Student: One strand of this target, a DUF2188 domain-containing protein from Actinomycetes, carries a lysine, long and positively charged, right beside a phenylalanine. What does such a surface ask of a nanobody?

The target sequence is: MSQPPVETYYENGKWKDKVEGKERAFKTFETKAEAQAAGRERAKELETEHIIKNMDGKISEKKSYGNDPRPPKGSRG

The starting nanobody is: QVQLQESGGGLVQAGGSLRLSCAASGNIDSFDTVGWYRQAPGKEREFVAGIILRRIKLYADSVKGRFTISRDNAKNTVYLQMNSLKPEDTAVYYCAVQKDGDYRDASSYDYWGQGTQVTVSS

Modelled complex:
Amino acid sequence: MSQPPVETYYENGKWKDKVEGKERAFKTFETKAEAQAAGRERAKELETEHIIKNMDGKISEKKSYGNDPRPPKGSRG
Amino acid sequence: QVQLQESGGGLVQAGGSLRLSCAASGNIDSFDTVGWYRQAPGKEREFVAGIILRRIKLYADSVKGRFTISRDNAKNTVYLQMNSLKPEDTAVYYCAVQKDGDYRDASSYDYWGQGTQVTVSS
């Protein structure tokens, strides 16, 4: 069963991280950079996607920390 | 359930160093933030340093470059190395853990230690 994604988003003047399907954020920060770092760490821990939204709620970035089939170019040697 | 006990406070001259320890009983890994707060007389408790999600270290601007937070998992202990101490660092220092929430919001922390006094003389 796959883990739900982690979202980094803006709400009520703060940047927040939550796991999709949960009602409350697990961390709240003053800056996007702080929230994005925490969301990335939780998404790595859960081996799931990290979805980053702008202040307007539009997705600006999605990253997968699960099984990624795209290897690095040539360097896998 | 977690119990926290600070130690390492005392009197020190400005420019000196102290290392605070926070010995924990119970599983602090289930908490997303382990942090240090301080409270000077007549002031609100303020965030000093924290470890978020066991990896991200954050510091208040007033202590960056002087204080270092670290953790010894085998001893279940969190440390605050305080260098280049100033009289304005004088406060009771508390360690605390937070399940989730804003790391700068003292009211959202779940367990607190008893505190250890740090006094920096000029």

Tutor: We can follow that lysine, Lys27, and its neighbours through the edits, numbering each chain sequentially rather than by an antibody scheme. All structures and binding outcomes here are predictions, with no experimental measurements behind them. Each trial is compared with the working design, the best so far. At first that is the starting nanobody, which has no reliable placement on the target.

Student: Trial 1 makes R54P in the binder's CDR2 loop and D100S in its CDR3 loop. What happens?

Tutor: Predicted binding is weaker. Proline removes a positive charge and restricts the backbone, while serine removes a negative charge. Neither design is placed reliably, so contacts cannot say which edit matters.

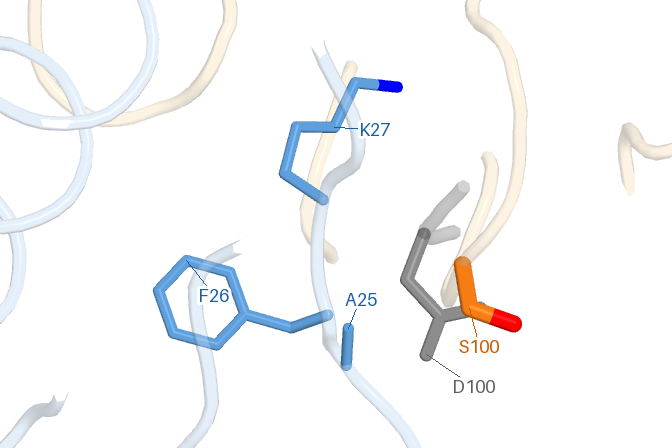
D100S with target Ala25, Phe26 and Lys27; close-ups show the old side chain in gray, the new one in orange and target residues in blue. Throughout, dashed lines are the polar contacts of just the one model drawn; the discussion ignores those that don't recur across predictions.

Student: How does L53V in CDR2 do in trial 2?

Tutor: It scores about level with the working design and is not kept. The variant does have a credible pose, however, with binder Val53 resting against target Lys27 and Ala38. Valine is shorter than leucine but still hydrophobic, a plausible match for alanine and the hydrocarbon stem of lysine.

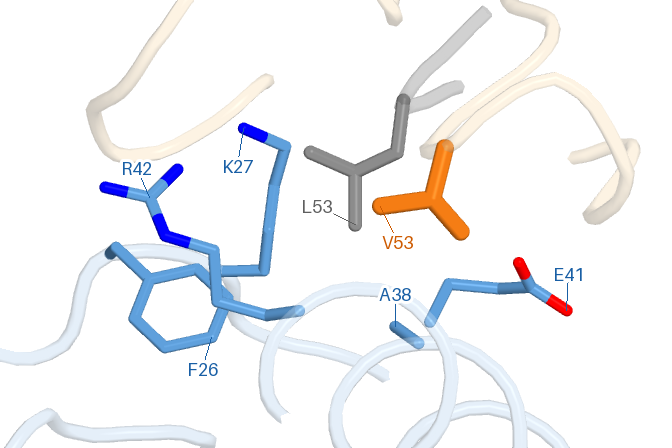
L53V with target Phe26, Lys27, Ala38, Glu41 and Arg42.

Student: And I52A, next door, in trial 3?

Tutor: That ranks lower. Alanine gives up most of the isoleucine's bulk, which might support the loop or the interface, but there are no dependable contacts to check.

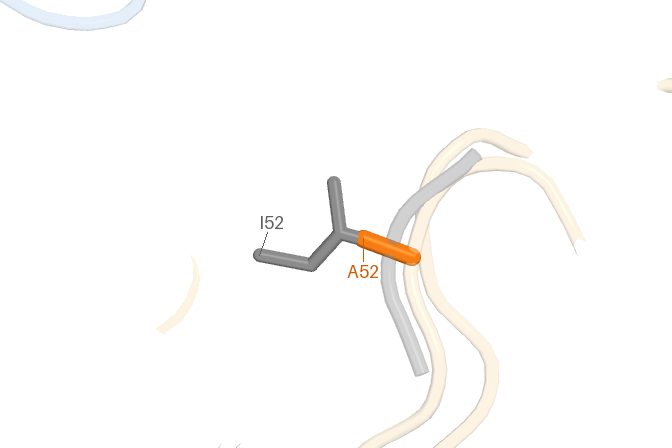
I52A, with the old binder overlaid on the new pose and no target residue near enough to draw.

Student: Trial 4 combines I52E with R104E in CDR3. What follows?

Tutor: The pair is predicted to bind worse. One glutamate replaces a hydrophobic side chain and the other reverses a charge. The added negative charge may suit this glutamate-rich site poorly, though the pose remains uncertain.

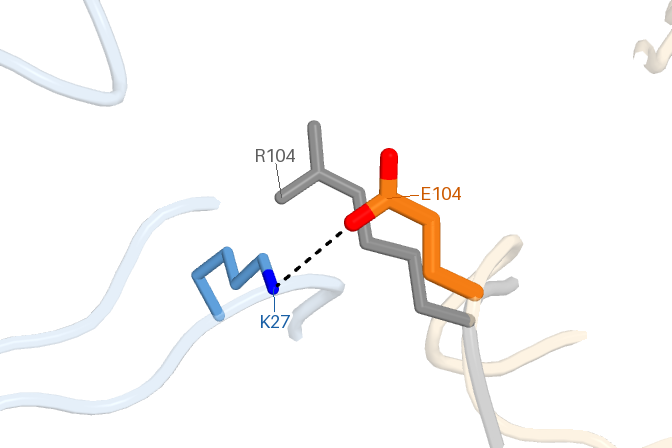
R104E with target Lys27, the old binder overlaid on the new pose.

Student: What if R104E comes with D102L, as in trial 5?

Tutor: Predicted binding is reduced, again without a trustworthy pose. Both variants containing R104E fall behind, which casts suspicion on the charge reversal, but each has a second edit that could be responsible.

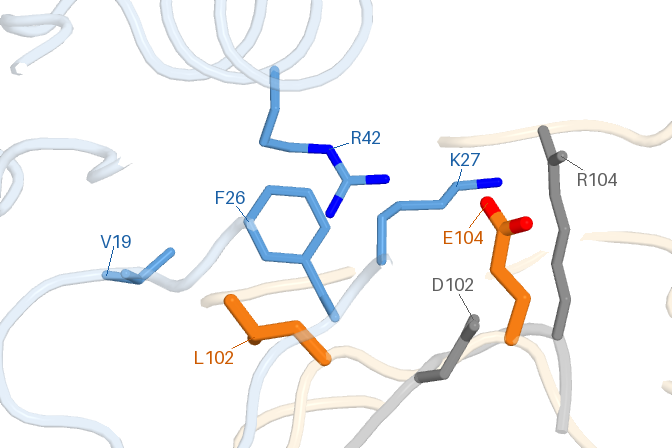
R104E and D102L with target Val19, Phe26, Lys27 and Arg42, the old binder overlaid on the new pose.

Student: What about L58H and D100E in trial 6?

Tutor: They score below the working design. Histidine puts a polar ring in place of a CDR2 leucine, and glutamate lengthens an acidic side chain by one carbon. The binder's position is too uncertain to explain the loss.

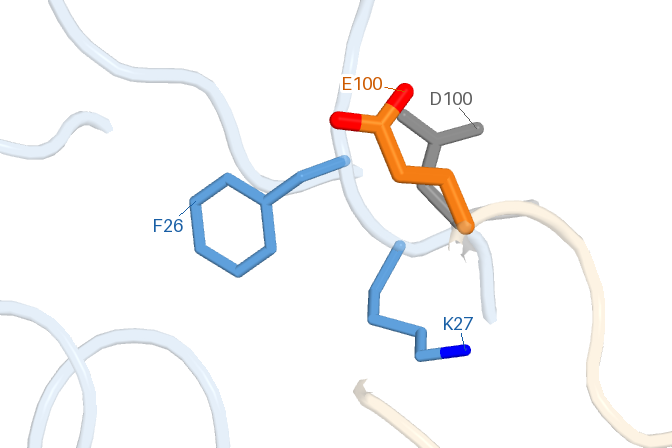
D100E with target Phe26 and Lys27.

Student: Trial 7 makes R54H alone. How does it fare?

Tutor: It is predicted to bind worse. Histidine is shorter than arginine and mostly uncharged, so reach or positive charge may matter at binder position 54. That inference comes from chemistry, as no contacts can be assigned.

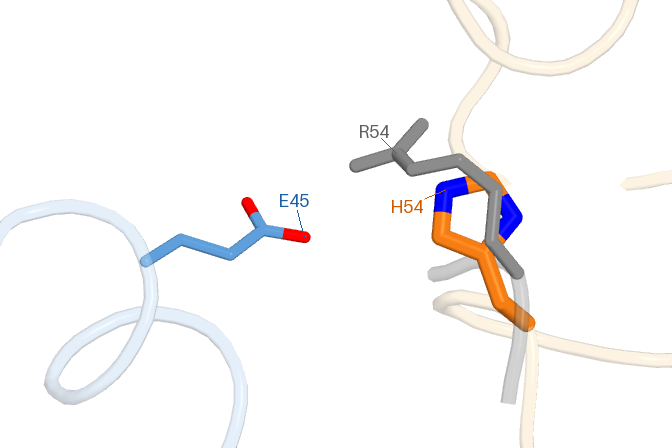
R54H with target Glu45.

Student: And Y103W in CDR3, in trial 8?

Tutor: The variant ranks lower. Tryptophan keeps an aromatic side chain but is larger and lacks the tyrosine hydroxyl. With the placement unresolved, either difference could count.

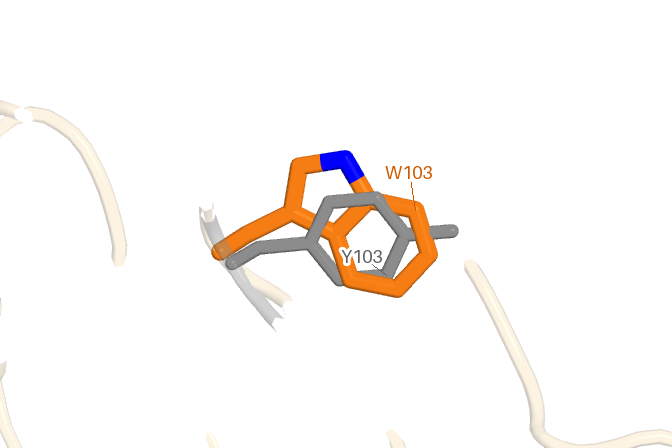
Y103W, with the old binder overlaid on the new pose and no target residue within drawing range.

Student: What does G101N do in trial 9?

Tutor: It weakens predicted binding. Glycine allows backbone shapes and close approaches that other residues find difficult, and asparagine may deny CDR3 those options. Neither pose is firm enough to confirm this.

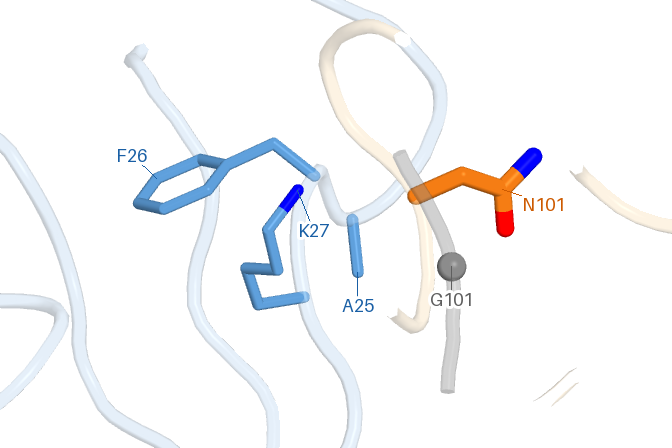
G101N with target Ala25, Phe26 and Lys27.

Student: Trial 10 pairs T33I in CDR1 with Y103F. What is the result?

Tutor: It scores below the working design. Each edit removes a hydroxyl and leaves a more hydrophobic side chain. There are no reliable contacts to show whether a hydrogen bond is lost.

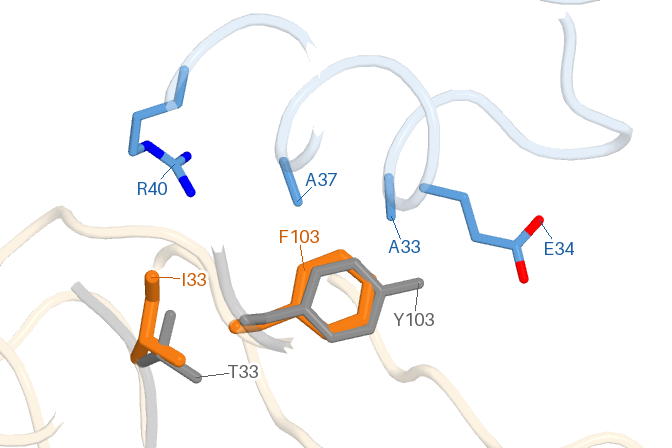
Y103F and T33I with target Ala33, Glu34, Ala37 and Arg40, the old binder overlaid on the new pose.

Student: How about L53Q with G101R in trial 11?

Tutor: Predicted binding is reduced, and the pose stays undefined. A hydrophobic residue turns polar, and glycine gains a long, charged side chain. Losing Gly101 may be enough, given trial 9, but the two effects cannot be separated.

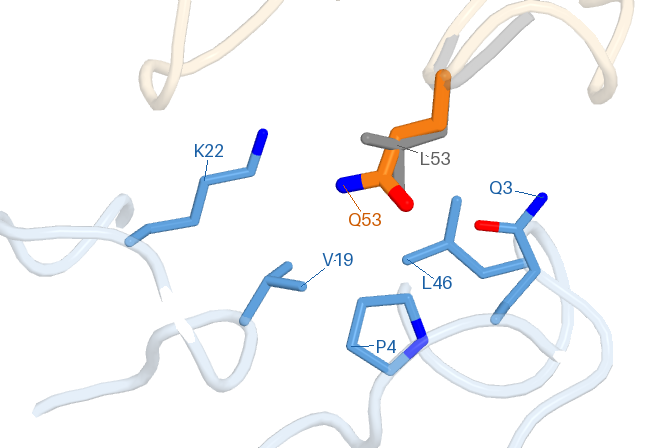
L53Q with target Gln3, Pro4, Val19, Lys22 and Leu46, the old binder overlaid on the new pose.

Student: Trial 12 brings R54N and D102Q. Where does it rank?

Tutor: Lower than the working design. Both charged side chains become neutral amides, with no dependable contacts to interpret. Proline, histidine and asparagine in place of binder Arg54 all appear in poorer variants, although only histidine appears alone.

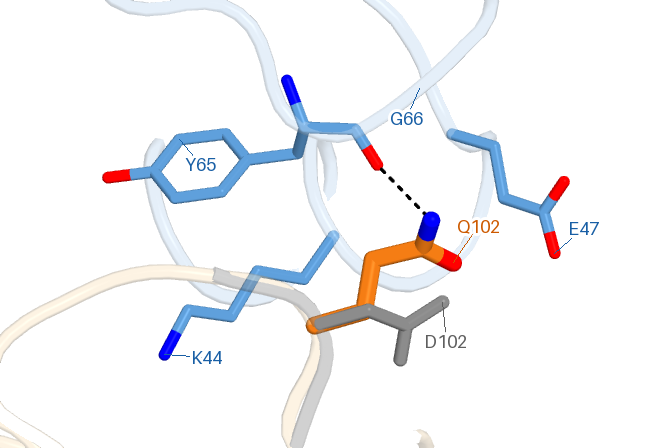
D102Q with target Lys44, Glu47, Tyr65 and Gly66, the old binder overlaid on the new pose.

Student: What comes of R55K and D100R in trial 13?

Tutor: Predicted binding is essentially unchanged, so the starting nanobody remains the working design. This variant can be placed, though. Binder Lys55 lies against target Glu41 and forms a salt bridge with it, while binder Arg100 touches target Phe26 but sits near the like charge of target Arg24. Attraction and repulsion may offset each other.

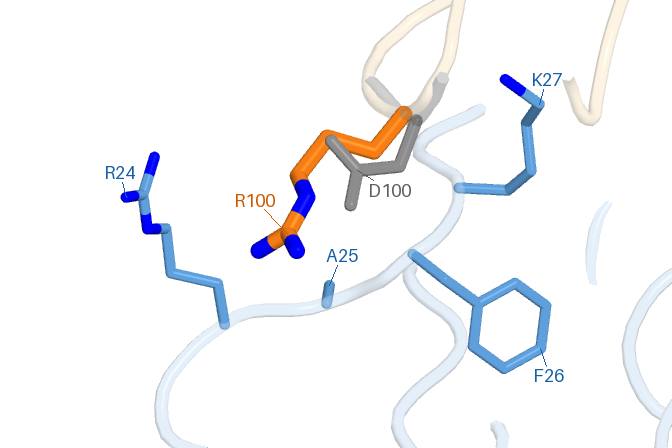
D100R with target Arg24, Ala25, Phe26 and Lys27.

Student: Trial 14 puts L53V together with R55V. How do they do?

Tutor: Predicted binding is stronger, and both edits enter the working design. Where the pose was uncertain, binder Val53 now nestles against target Lys27, Ala38 and Glu41, and binder Val55 also meets Glu41.

Since L53V alone makes little difference, R55V appears to supply the gain, by itself or in cooperation with Val53. Glutamate has a hydrocarbon stretch below its charged tip, and compact valines may fit against it well. A charged target residue need not be paired with an opposite charge.

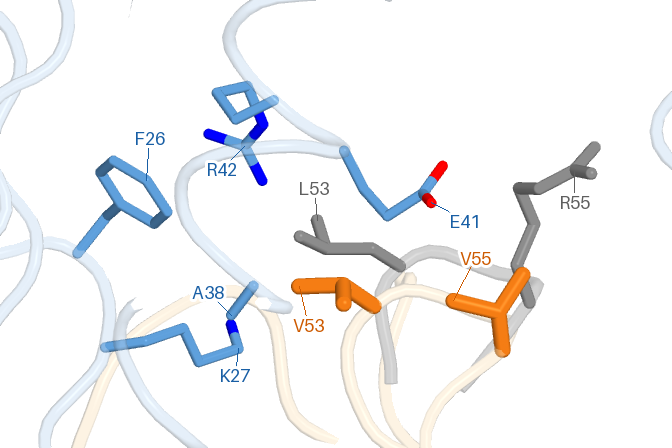
L53V and R55V with target Phe26, Lys27, Ala38, Glu41 and Arg42.

Student: What happens with V53S and G101S in trial 15?

Tutor: The variant scores far below the working design and loses its reliable pose. Before the edits, binder Val53 contacts target Lys27, Ala38 and Glu41, and binder Gly101 makes backbone-to-backbone hydrogen bonds with target Phe26 and Thr28. Serine at 53 offers less hydrophobic surface, while serine at 101 may disturb the pairing with the strand. Either or both could explain the large drop.

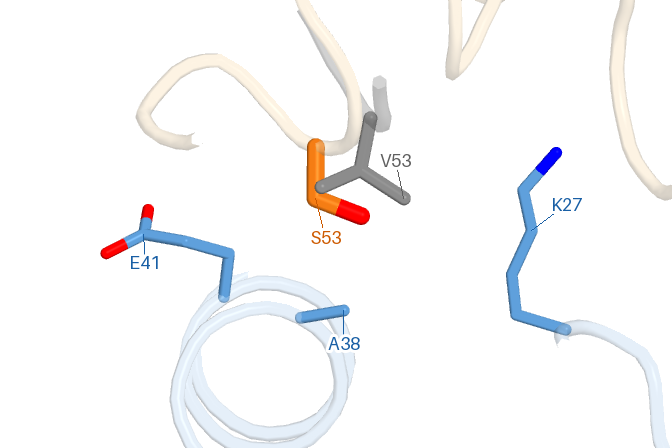
V53S with target Lys27, Ala38 and Glu41.

Student: And L58F with D102N in trial 16?

Tutor: This pair is predicted to bind better, and both edits are carried forward. Binder Phe58 leans on target Glu34, as the leucine does before it. Binder Asn102 keeps the aspartate's contact with target Thr28 and adds a hydrogen bond to target Glu30. Elsewhere, binder Ile52 loses its contact with target Lys27.

Asparagine can donate a hydrogen bond to a glutamate that aspartate would tend to repel, which offers one explanation. The broader phenylalanine ring may also help, so neither edit gets sole credit.

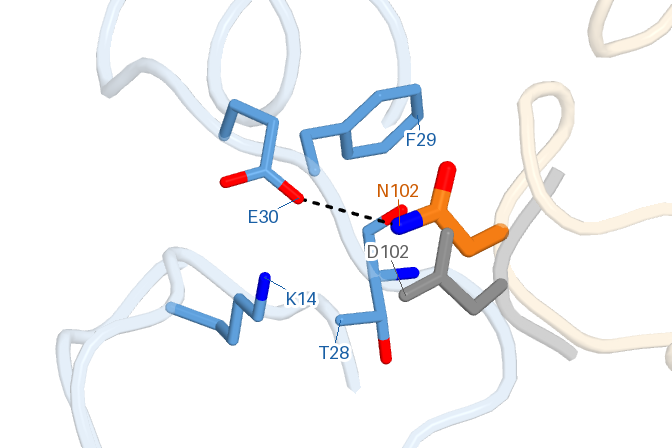
D102N with target Lys14, Thr28, Phe29 and Glu30.

Student: Trial 17 makes D32Q in CDR1 and Q98Y in CDR3. What is the effect?

Tutor: Predicted binding is much weaker, and the binder can no longer be placed with confidence. In the working design, binder Asp32 forms salt bridges with target Lys27 and Arg42, whereas binder Gln98 only grazes Lys27. Neutral glutamine cannot keep those salt bridges, a likely cost, but a bulky tyrosine at 98 could also crowd the interface.

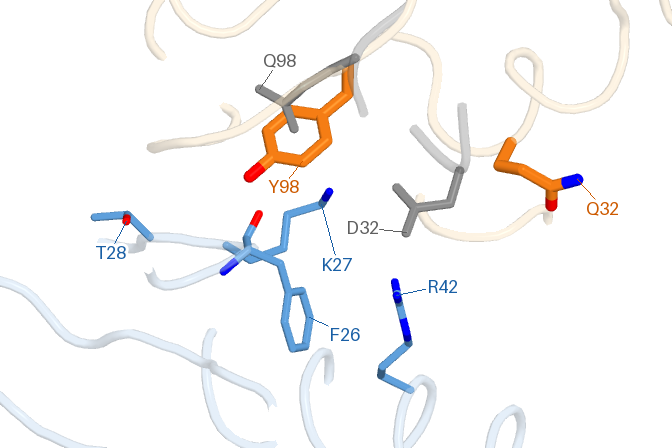
D32Q and Q98Y with target Phe26, Lys27, Thr28 and Arg42, the variant overlaid on the earlier design's pose.

Student: How does I56L in CDR2 fare in trial 18?

Tutor: It ranks higher and is kept. Both isoleucine and leucine sit against target Ala37, Ala38 and Glu41, so the contact partners do not explain the gain. The two have the same size but branch at different carbons, and leucine may follow the helix surface more comfortably.

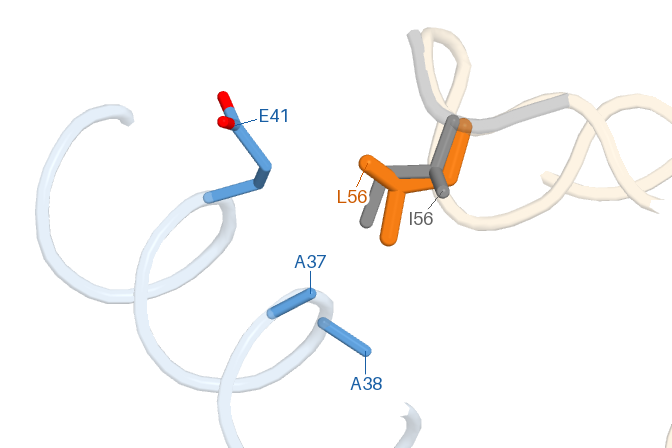
I56L with target Ala37, Ala38 and Glu41.

Student: Where does that leave the design?

Tutor: The best design overall carries L53V, R55V, I56L, L58F and D102N. It is predicted to bind far better than the start, with moderate confidence in the modelled interface.

Its sequence is: QVQLQESGGGLVQAGGSLRLSCAASGNIDSFDTVGWYRQAPGKEREFVAGIIVRVLKFYADSVKGRFTISRDNAKNTVYLQMNSLKPEDTAVYYCAVQKDGNYRDASSYDYWGQGTQVTVSS

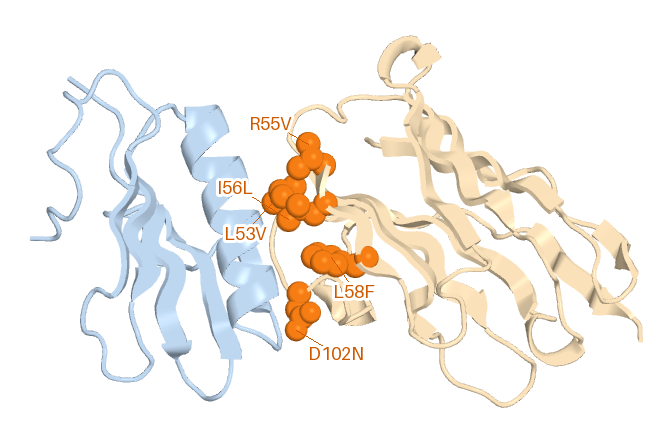
The whole final complex, with the target in pale blue, the binder in pale orange and side chains that differ from the start as orange spheres.

Student: So what does this target want from a binder?

Tutor: Along the target helix, the predictions favor a largely hydrophobic CDR2. Binder Val53, Val55 and Leu56 together cover target Ala37, Ala38 and Glu41, and binder Phe58 meets target Glu34. Binder Ile52 rests on target Phe29 in the strand. Shape seems to matter as well as hydrophobicity, given the preference for leucine at 56.

Along the strand, they favor a closely fitting CDR3. Binder Gly101 pairs with the backbone of target Phe26 and Thr28, binder Lys99 has a backbone hydrogen bond to target Lys27, and binder Asp100 lies against Phe26. Hydrogen-bond donors face the nearby acids: binder Asn102 reaches target Glu30, and binder Tyr103 bonds to target Glu34 while touching Phe29. Complementary charges complete the interface, with binder Asp32 facing target Lys27 and Arg42, and binder Arg54 facing target Glu45.

On the binder, single edits argue against alanine at 52, histidine at 54, asparagine at 101 and tryptophan at 103. Paired edits suggest, less firmly, avoiding a polar residue at 53, a neutral one at 32 or an acid at 104. The predictions favor keeping the glycine and the salt bridges while refining the hydrophobic fit against the helix.